Biochemist: A histidine on one of the target's helices meets both an aspartate and a valine from the binder. The target is the SUKH-3 immunity protein of a Micromonosporaceae toxin-antitoxin system, and the design is a 74-residue minibinder.

The target sequence is: MKPTRQPTTSSDIDPVITPAALLRAAAVYLQHHGWTQHQFYDLIADTTGPFPPACASGAIMTAATGRCLASGICTLDGDEDPDTITAIRALRVFAAWLDLEYTPVGYYETSAIDVIGDWNDYAGRTFDEVIETLTDAADDWDRTHLTGGAR

The starting binder is: PSKYEKKIEKLLKVMEEKASEFDLKTVQQTIDEYEKLGLTDEEDLRQFLRVVIFLAKVMVGPDDKEVQDIINEN

Computed backbone of the complex, before any changes:
């Protein structure tokens, strides 16, 4: 099996939604709706709105899909679905920002979610740190990938 | 113009008018990115619209009538 480089195919996935855009959207989510630890979403704390407090991973996934799954989104099903692809890319970018030893494995991003979760759930973690770190990762991604549409 | 382009532009305008002051940087970044990308492909426009819809719901409100009317246009 060899990666066959095809010019501009949908399976080579170059979605317009960048990891940086999703990481910033997640920060906006957390600023409006709150941050939580030890769960993807705090469905008890927000009984009236569609956007409960979330952990960093939950915010990223909701930004990518437009939905908050009531029991969490432990699996991103439909691996060819554009929303799933963009969520996985953003999760991988953030995990790599948080942990220099992170290496992506497989189609499901359980390892990225674990890295982000361990970081998010650290007892000393603060809301301001989460916002700042999402924003810093997004800015770094843009600095290393910003080519003005050259690609 | 595509109906996706119309929705994007209408939602960005609503966000610019109604979002709180501390959201304005993100609104401007989104506008700048839309203009820089020069999107013409229908699928690209649909993907960009999804994030704009998310931001409008978060910044302005998921139940805002103006936002909902734009989202539900055919």
């Amino acid at each position: 099996m060899k990666p066959t480089r095809q010019p501009t195919t949908s399976s080579d996935i170059d979605p317009v939604i960048t990891p940086a855009a999703l990481l910033r959207a997640a920060a906006v989510y957390l600023q409006h709706h709150g941050w939580t630890q030890h769960q993807f979403y705090d469905l008890i704390a927000d009984t009236t709105g569609p956007f409960p407090p979330a952990c960093a991973s939950g915010a990223i996934m909701t930004a990518a899909t437009g939905r908050c799954l009531a029991s969490g989104i432990c699996t991103l099903d439909g691996d060819e679905d554009p929303d799933t692809i963009t969520a996985i890319r953003a999760l991988r970018v953030f995990a790599a920002w948080l942990d220099l030893e992170y290496t992506p494995v497989g189609y499901y991003e359980t390892s990225a979610i674990d890295v982000i979760g361990d970081w998010n759930d650290y007892a000393g973690r603060t809301f301001d740190e989460v916002i700042e770190t999402l924003t810093d990762a997004a800015d770094d991604w843009d600095r290393t990938h910003l080519t003005g549409g050259a690609r | 113009p595509s109906k996706y382009e119309k929705k994007i532009e209408k939602l960005l305008k609503v966000m610019e008018e109604k979002a709180s002051e501390f959201d304005l940087k993100t609104v401007q970044q989104t506008i700048d990115e839309y203009e820089k990308l020069g999107l013409t492909d229908e699928e690209d426009l649909r993907q960009f619209l999804r994030v704009v819809i998310f931001l409008a719901k978060v910044m302005v409100g998921p139940d805002d009538k103006e936002v909902q009317d734009i989202i539900n246009e055919n």

Structural biologist: That histidine is the target's His32, and its partners are the binder's Asp23 and Val58. The binder's second and third helices supply most of the interface. Every structure and outcome here is computed, not measured.

Biochemist: Each trial builds on the running best, initially the starting design. How does asparagine in place of the binder's Arg50 affect binding?

Structural biologist: It erodes predicted binding. Arg50, in the third helix, forms a salt bridge with the target's Asp83, which the short, neutral asparagine only grazes. The binder's Arg46 picks up a bridge to Asp83, apparently without making up the loss, and its Asp23 loses some contact with the target's His32.

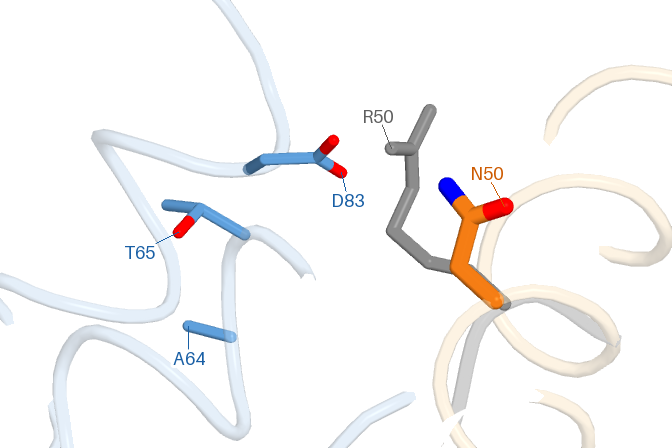
Asparagine in place of Arg50 near the target's Ala64, Thr65 and Asp83, with the old side chain gray, the new one orange and target residues blue. The close-ups each come from a single predicted structure, whose polar contacts are dashed; the text follows the consensus of the predictions, so the two can differ.

Biochemist: With histidine in place of Asp23, is the binder stronger or weaker than the running best?

Structural biologist: Much weaker, by prediction. Asp23, in the second helix, lies against the target's His32 and hydrogen-bonds to it. A bulkier, mostly neutral ring may be unable to copy that pairing, but the variant has no reliable placement to inspect.

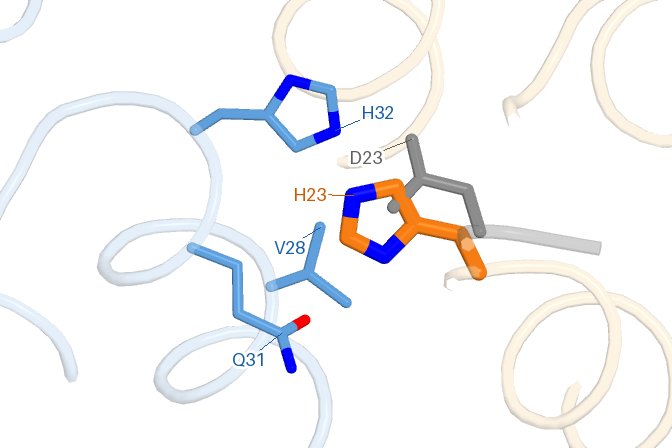
Histidine in place of Asp23, near the target's Val28, Gln31 and His32.

Biochemist: Does aspartate in place of the binder's Lys57 do anything to binding?

Structural biologist: Yes, it sharply weakens predicted binding. Both side chains touch the target's Phe51 from the third helix, and the binder's Arg46 even gains a salt bridge to the target's Asp83, so the contacts don't explain it. Perhaps a short, negative side chain is a poor neighbor for the electron-rich aromatic ring.

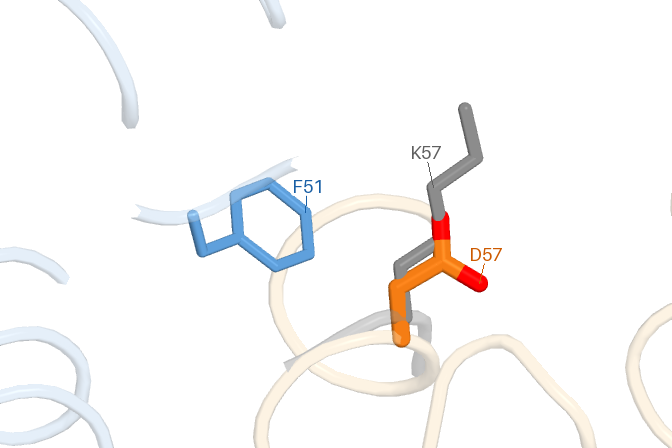
Aspartate in place of Lys57, beside the target's Phe51.

Biochemist: Would histidine in place of Arg50, together with tyrosine in place of Lys57, disrupt binding?

Structural biologist: Yes, predicted binding is badly disrupted, and the binder's position becomes uncertain. Rings replace the long, positive side chains that reach the target's Asp83 and Phe51. Losing the salt bridge plausibly contributes, but the two effects can't be separated.

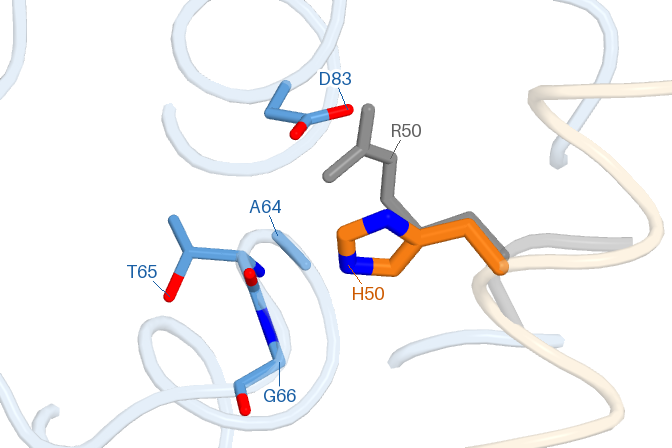
Histidine in place of Arg50, near the target's Thr65, Gly66 and Asp83.

Biochemist: What does glutamate in place of Arg50 do?

Structural biologist: It lowers predicted binding. The bridge to the target's Asp83 goes, and glutamate finds no lasting partner. Since neutral asparagine also loses ground, the missing arginine is a likelier common cause than charge repulsion. The starting design remains the running best.

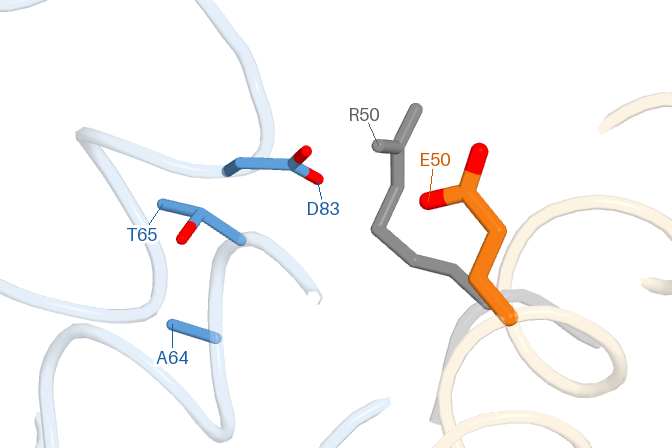
Glutamate in place of Arg50, near the target's Ala64, Thr65 and Asp83.

Biochemist: Does isoleucine in place of Met59 make a stronger binder or a weaker one?

Structural biologist: A stronger one in the predictions, and it becomes the running best. Both residues rest against the target's Val28 from the third helix. The binder's Phe22 now also meets the target's Ala27, Val28 and Ile131. The stiffer, branched isoleucine may help this hydrophobic patch settle together.

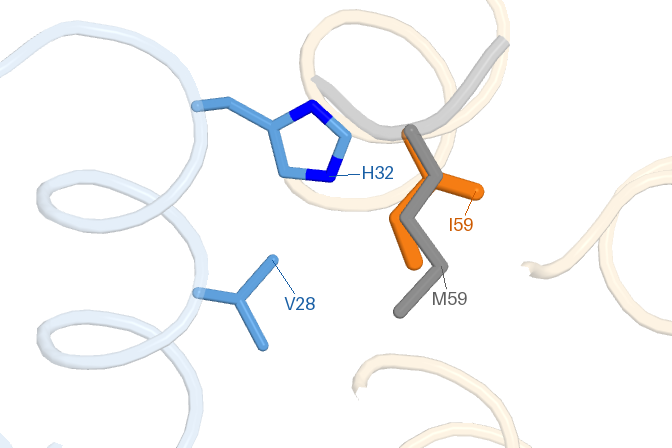
Isoleucine in place of Met59, near the target's Val28 and His32.

Biochemist: Do tyrosine in place of Leu45 and arginine in place of Gln47 have any effect together?

Structural biologist: Yes, they greatly weaken predicted binding, leaving no trustworthy arrangement. Both sit in the third helix. Leu45 makes no consistent contact with the target, while Gln47 brushes the target's Val16, Ile17 and Pro82. Tyrosine might disturb the binder's own packing, but neither change is isolated.

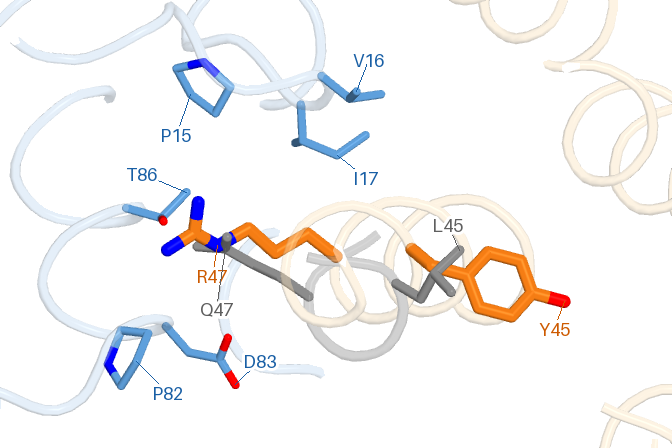
Arginine in place of Gln47 and tyrosine in place of Leu45, with the target's Val16, Ile17, Pro82 and Asp83.

Biochemist: Would leucine in place of Asp23, plus phenylalanine in place of Gln29, disrupt binding?

Structural biologist: Yes, predicted binding falls steeply, again without a dependable docking. In the running best, these second-helix residues hydrogen-bond to the target's His32 and Arg24, respectively. Hydrophobic side chains cannot make those bonds, a plausible cause, though the share of each is unknown.

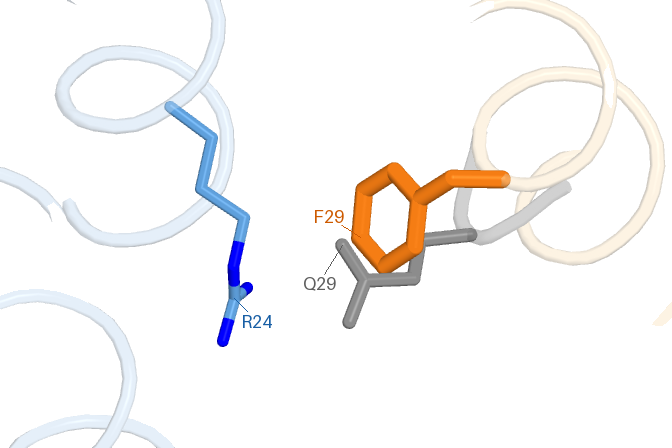
Phenylalanine in place of Gln29, beside the target's Arg24.

Biochemist: How do leucine in place of the binder's Val51 and asparagine in place of its Asp64 change binding?

Structural biologist: They boost predicted binding, and both join Ile59 in the running best. Leucine, in the third helix, keeps valine's contact with the target's Ile17 and may fill the space better. Position 64, in a binder loop, stays clear of the target either way, though asparagine removes a negative charge. Neither change can take the credit alone.

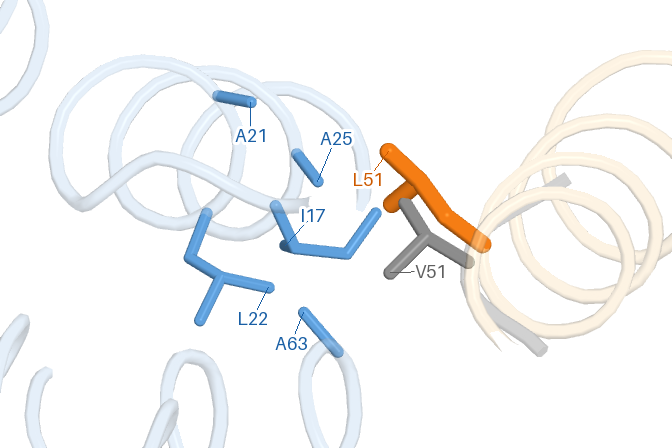
Leucine in place of Val51, near the target's Ile17, Ala21, Leu22 and Ala25.

Biochemist: Is the variant with leucine in place of Lys36 stronger or weaker?

Structural biologist: Neither; it is expected to bind about equally, so the running best stands. Lys36, in the second helix, touches Thr147 in a target loop. Leucine gives up that contact, which suggests it contributes little.

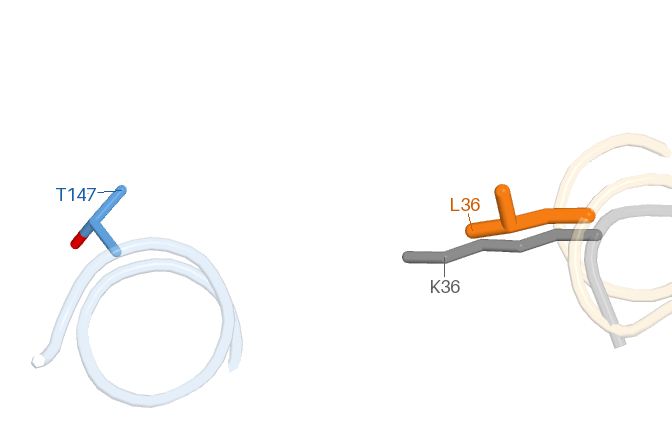
Leucine in place of Lys36, near the target's Thr147.

Biochemist: Does tyrosine in place of Asp44, with leucine in place of Phe54, do anything to binding?

Structural biologist: Yes, the pair weakens predicted binding. Both are in the third helix. Phe54 nestles among the target's Ala25, Tyr29, Phe51, Thr62 and Ala63, while leucine keeps only Ala63. Tyrosine loses Asp44's contact with the target's Val16.

The binder shifts, pulling its Leu39, Phe48 and Leu51 from the target's Val16 and Ile17. It gains contacts, including a hydrogen bond from its Glu33 to the target's Thr18, but these apparently don't compensate. An underfilled pocket is plausible, though tyrosine may contribute too.

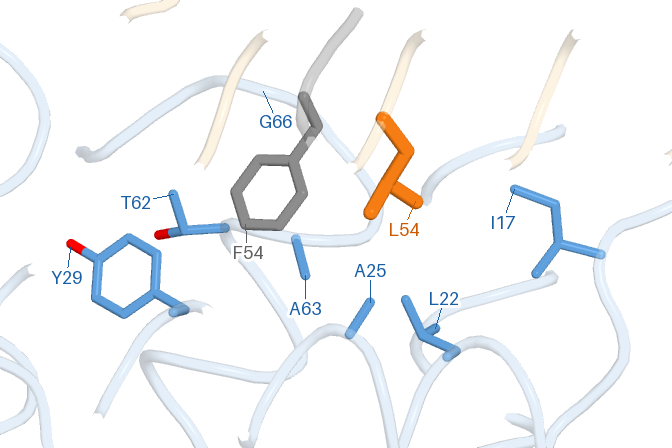
Leucine in place of Phe54, among the target's Ala25, Tyr29, Thr62 and Ala63.

Biochemist: Would glutamine in place of Lys57 disrupt binding?

Structural biologist: No, predicted binding looks undisturbed, and the running best keeps lysine. Glutamine still lies against the target's Phe51. A positive charge therefore seems optional, and aspartate's trouble may be its negative charge or shorter reach.

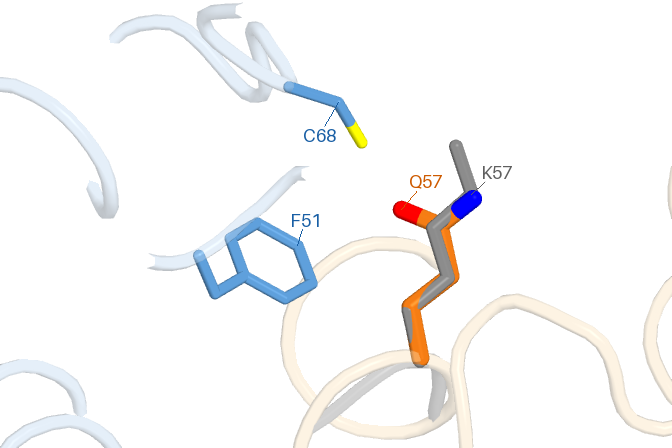
Glutamine in place of Lys57, near the target's Phe51 and Cys68.

Biochemist: What happens with asparagine in place of Ser20 and leucine in place of Lys36?

Structural biologist: Predicted binding stays about as it is, and neither change is kept. Unlike serine, the loop asparagine skims the target's His32, while leucine meets the target's Gly149 instead of Thr147. The binder's Lys25 gains a salt bridge to the target's Asp139, but its Phe22 leaves the target's Ala27, Val28 and Ile131. These may offset each other, or may simply matter little.

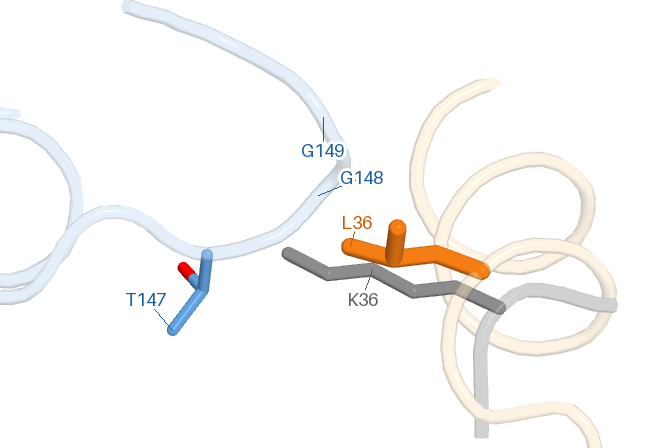
Leucine in place of Lys36, near the target's Thr147, Gly148 and Gly149.

Biochemist: Is a binder with arginine in place of both Tyr34 and Gln47 stronger or weaker than the running best?

Structural biologist: Neither; the predictions put it about level, so it isn't carried forward. Arg34, in the second helix, just reaches the target's Val16, where tyrosine had no regular contact. Position 47 moves from the target's Pro82 to Val16. The binder's Gln29 and Glu33 gain hydrogen bonds to the target's Asp139 and Thr18, while its Val58 loses a backbone bond to the target's His32.

Arg47 is tolerated here, which casts suspicion on Tyr45 in the earlier pair, although the surrounding sequence differs.

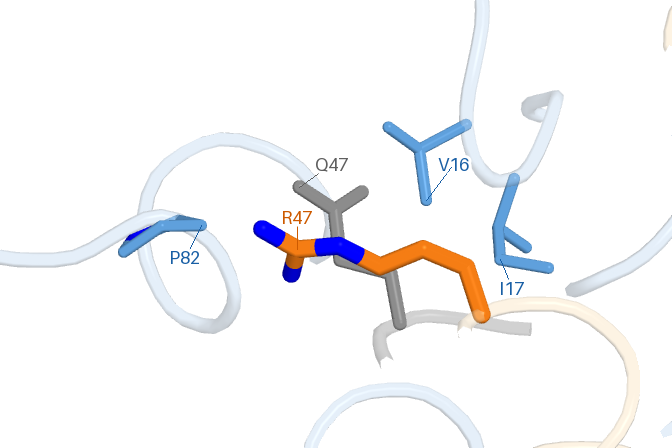
Arginine in place of Gln47, near the target's Val16, Ile17 and Pro82.

Biochemist: Do arginine in place of Lys25 and threonine in place of Pro62 affect binding at all?

Structural biologist: Not really; they are neutral in the predictions and aren't kept. Arginine, in the second helix, forms a salt bridge to the target's Asp139 that lysine lacks in the running best. Threonine preserves the binder loop's contact with the target's Pro50. An exposed salt bridge often gains little, because both charges must shed water.

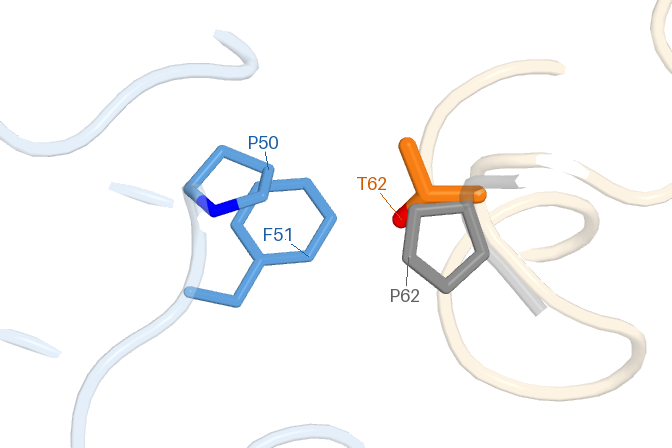
Threonine in place of Pro62, near the target's Pro50 and Phe51.

Biochemist: Would arginine in place of Phe48, with leucine in place of Phe54, disrupt binding?

Structural biologist: Yes, predicted binding suffers severely. Arginine loses Phe48's contact with the target's Val16, and leucine retains only the target's Ala25 from the pocket. The binder shifts: its Leu39 and Asp44 leave Val16, and its Gln29 loses the hydrogen bond to the target's Arg24. New contacts with the target's His33 and Phe51 don't rescue it. Both Leu54 variants shift and weaken, implicating the missing ring, though neither isolates it.

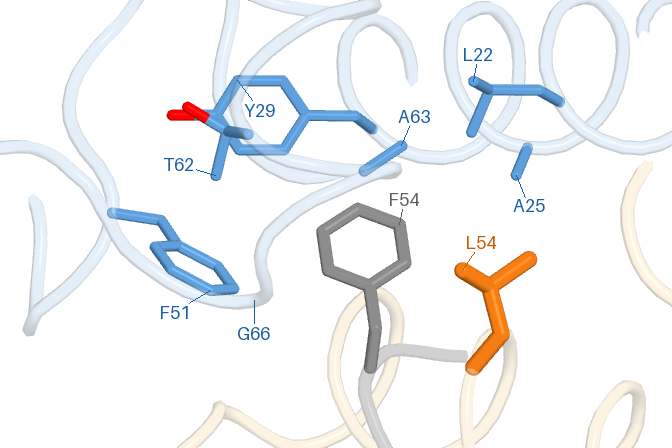
Leucine in place of Phe54, near the target's Ala25, Tyr29, Phe51 and Ala63.

Biochemist: Which design comes out best overall?

Structural biologist: The one with isoleucine in place of Met59, leucine in place of Val51 and asparagine in place of Asp64. It is predicted to bind far better than the start, with a confidently modelled interface.

Its sequence is: PSKYEKKIEKLLKVMEEKASEFDLKTVQQTIDEYEKLGLTDEEDLRQFLRLVIFLAKVIVGPDNKEVQDIINEN

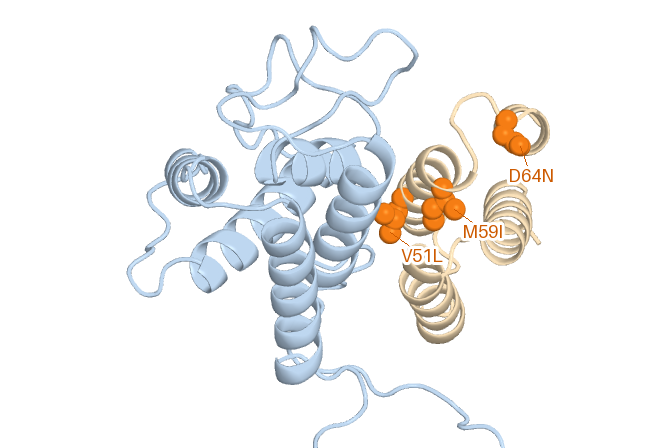
The final complex, with the target pale blue, the binder pale orange and the side chains that differ from the start as orange spheres.

Biochemist: So what does this target want from a binder?

Structural biologist: The predictions favor a hydrophobic third-helix face. The binder's Phe54 fills the pocket by the target's Ala25, Tyr29 and Ala63, and its Val58 lies by the target's Tyr29 and His32. Branched Ile59 suits the target's Val28, while Phe48 and Leu51 cover the target's Val16 and Ile17, although Leu51's benefit isn't separated from Asn64's.

Around that face, they favor matched polar groups: the binder's Asp23 for the target's His32, Arg50 for Asp83, and probably Gln29 for Arg24. Binder position 57 accepts lysine or glutamine beside the target's Phe51, and positions 25, 36 and 62 look permissive.

They argue against replacing Asp23 or Arg50, putting aspartate at 57 and, less certainly, removing the rings at 48 and 54 or adding tyrosine at 45. Extra polar contacts at the rim bring no clear predicted gain.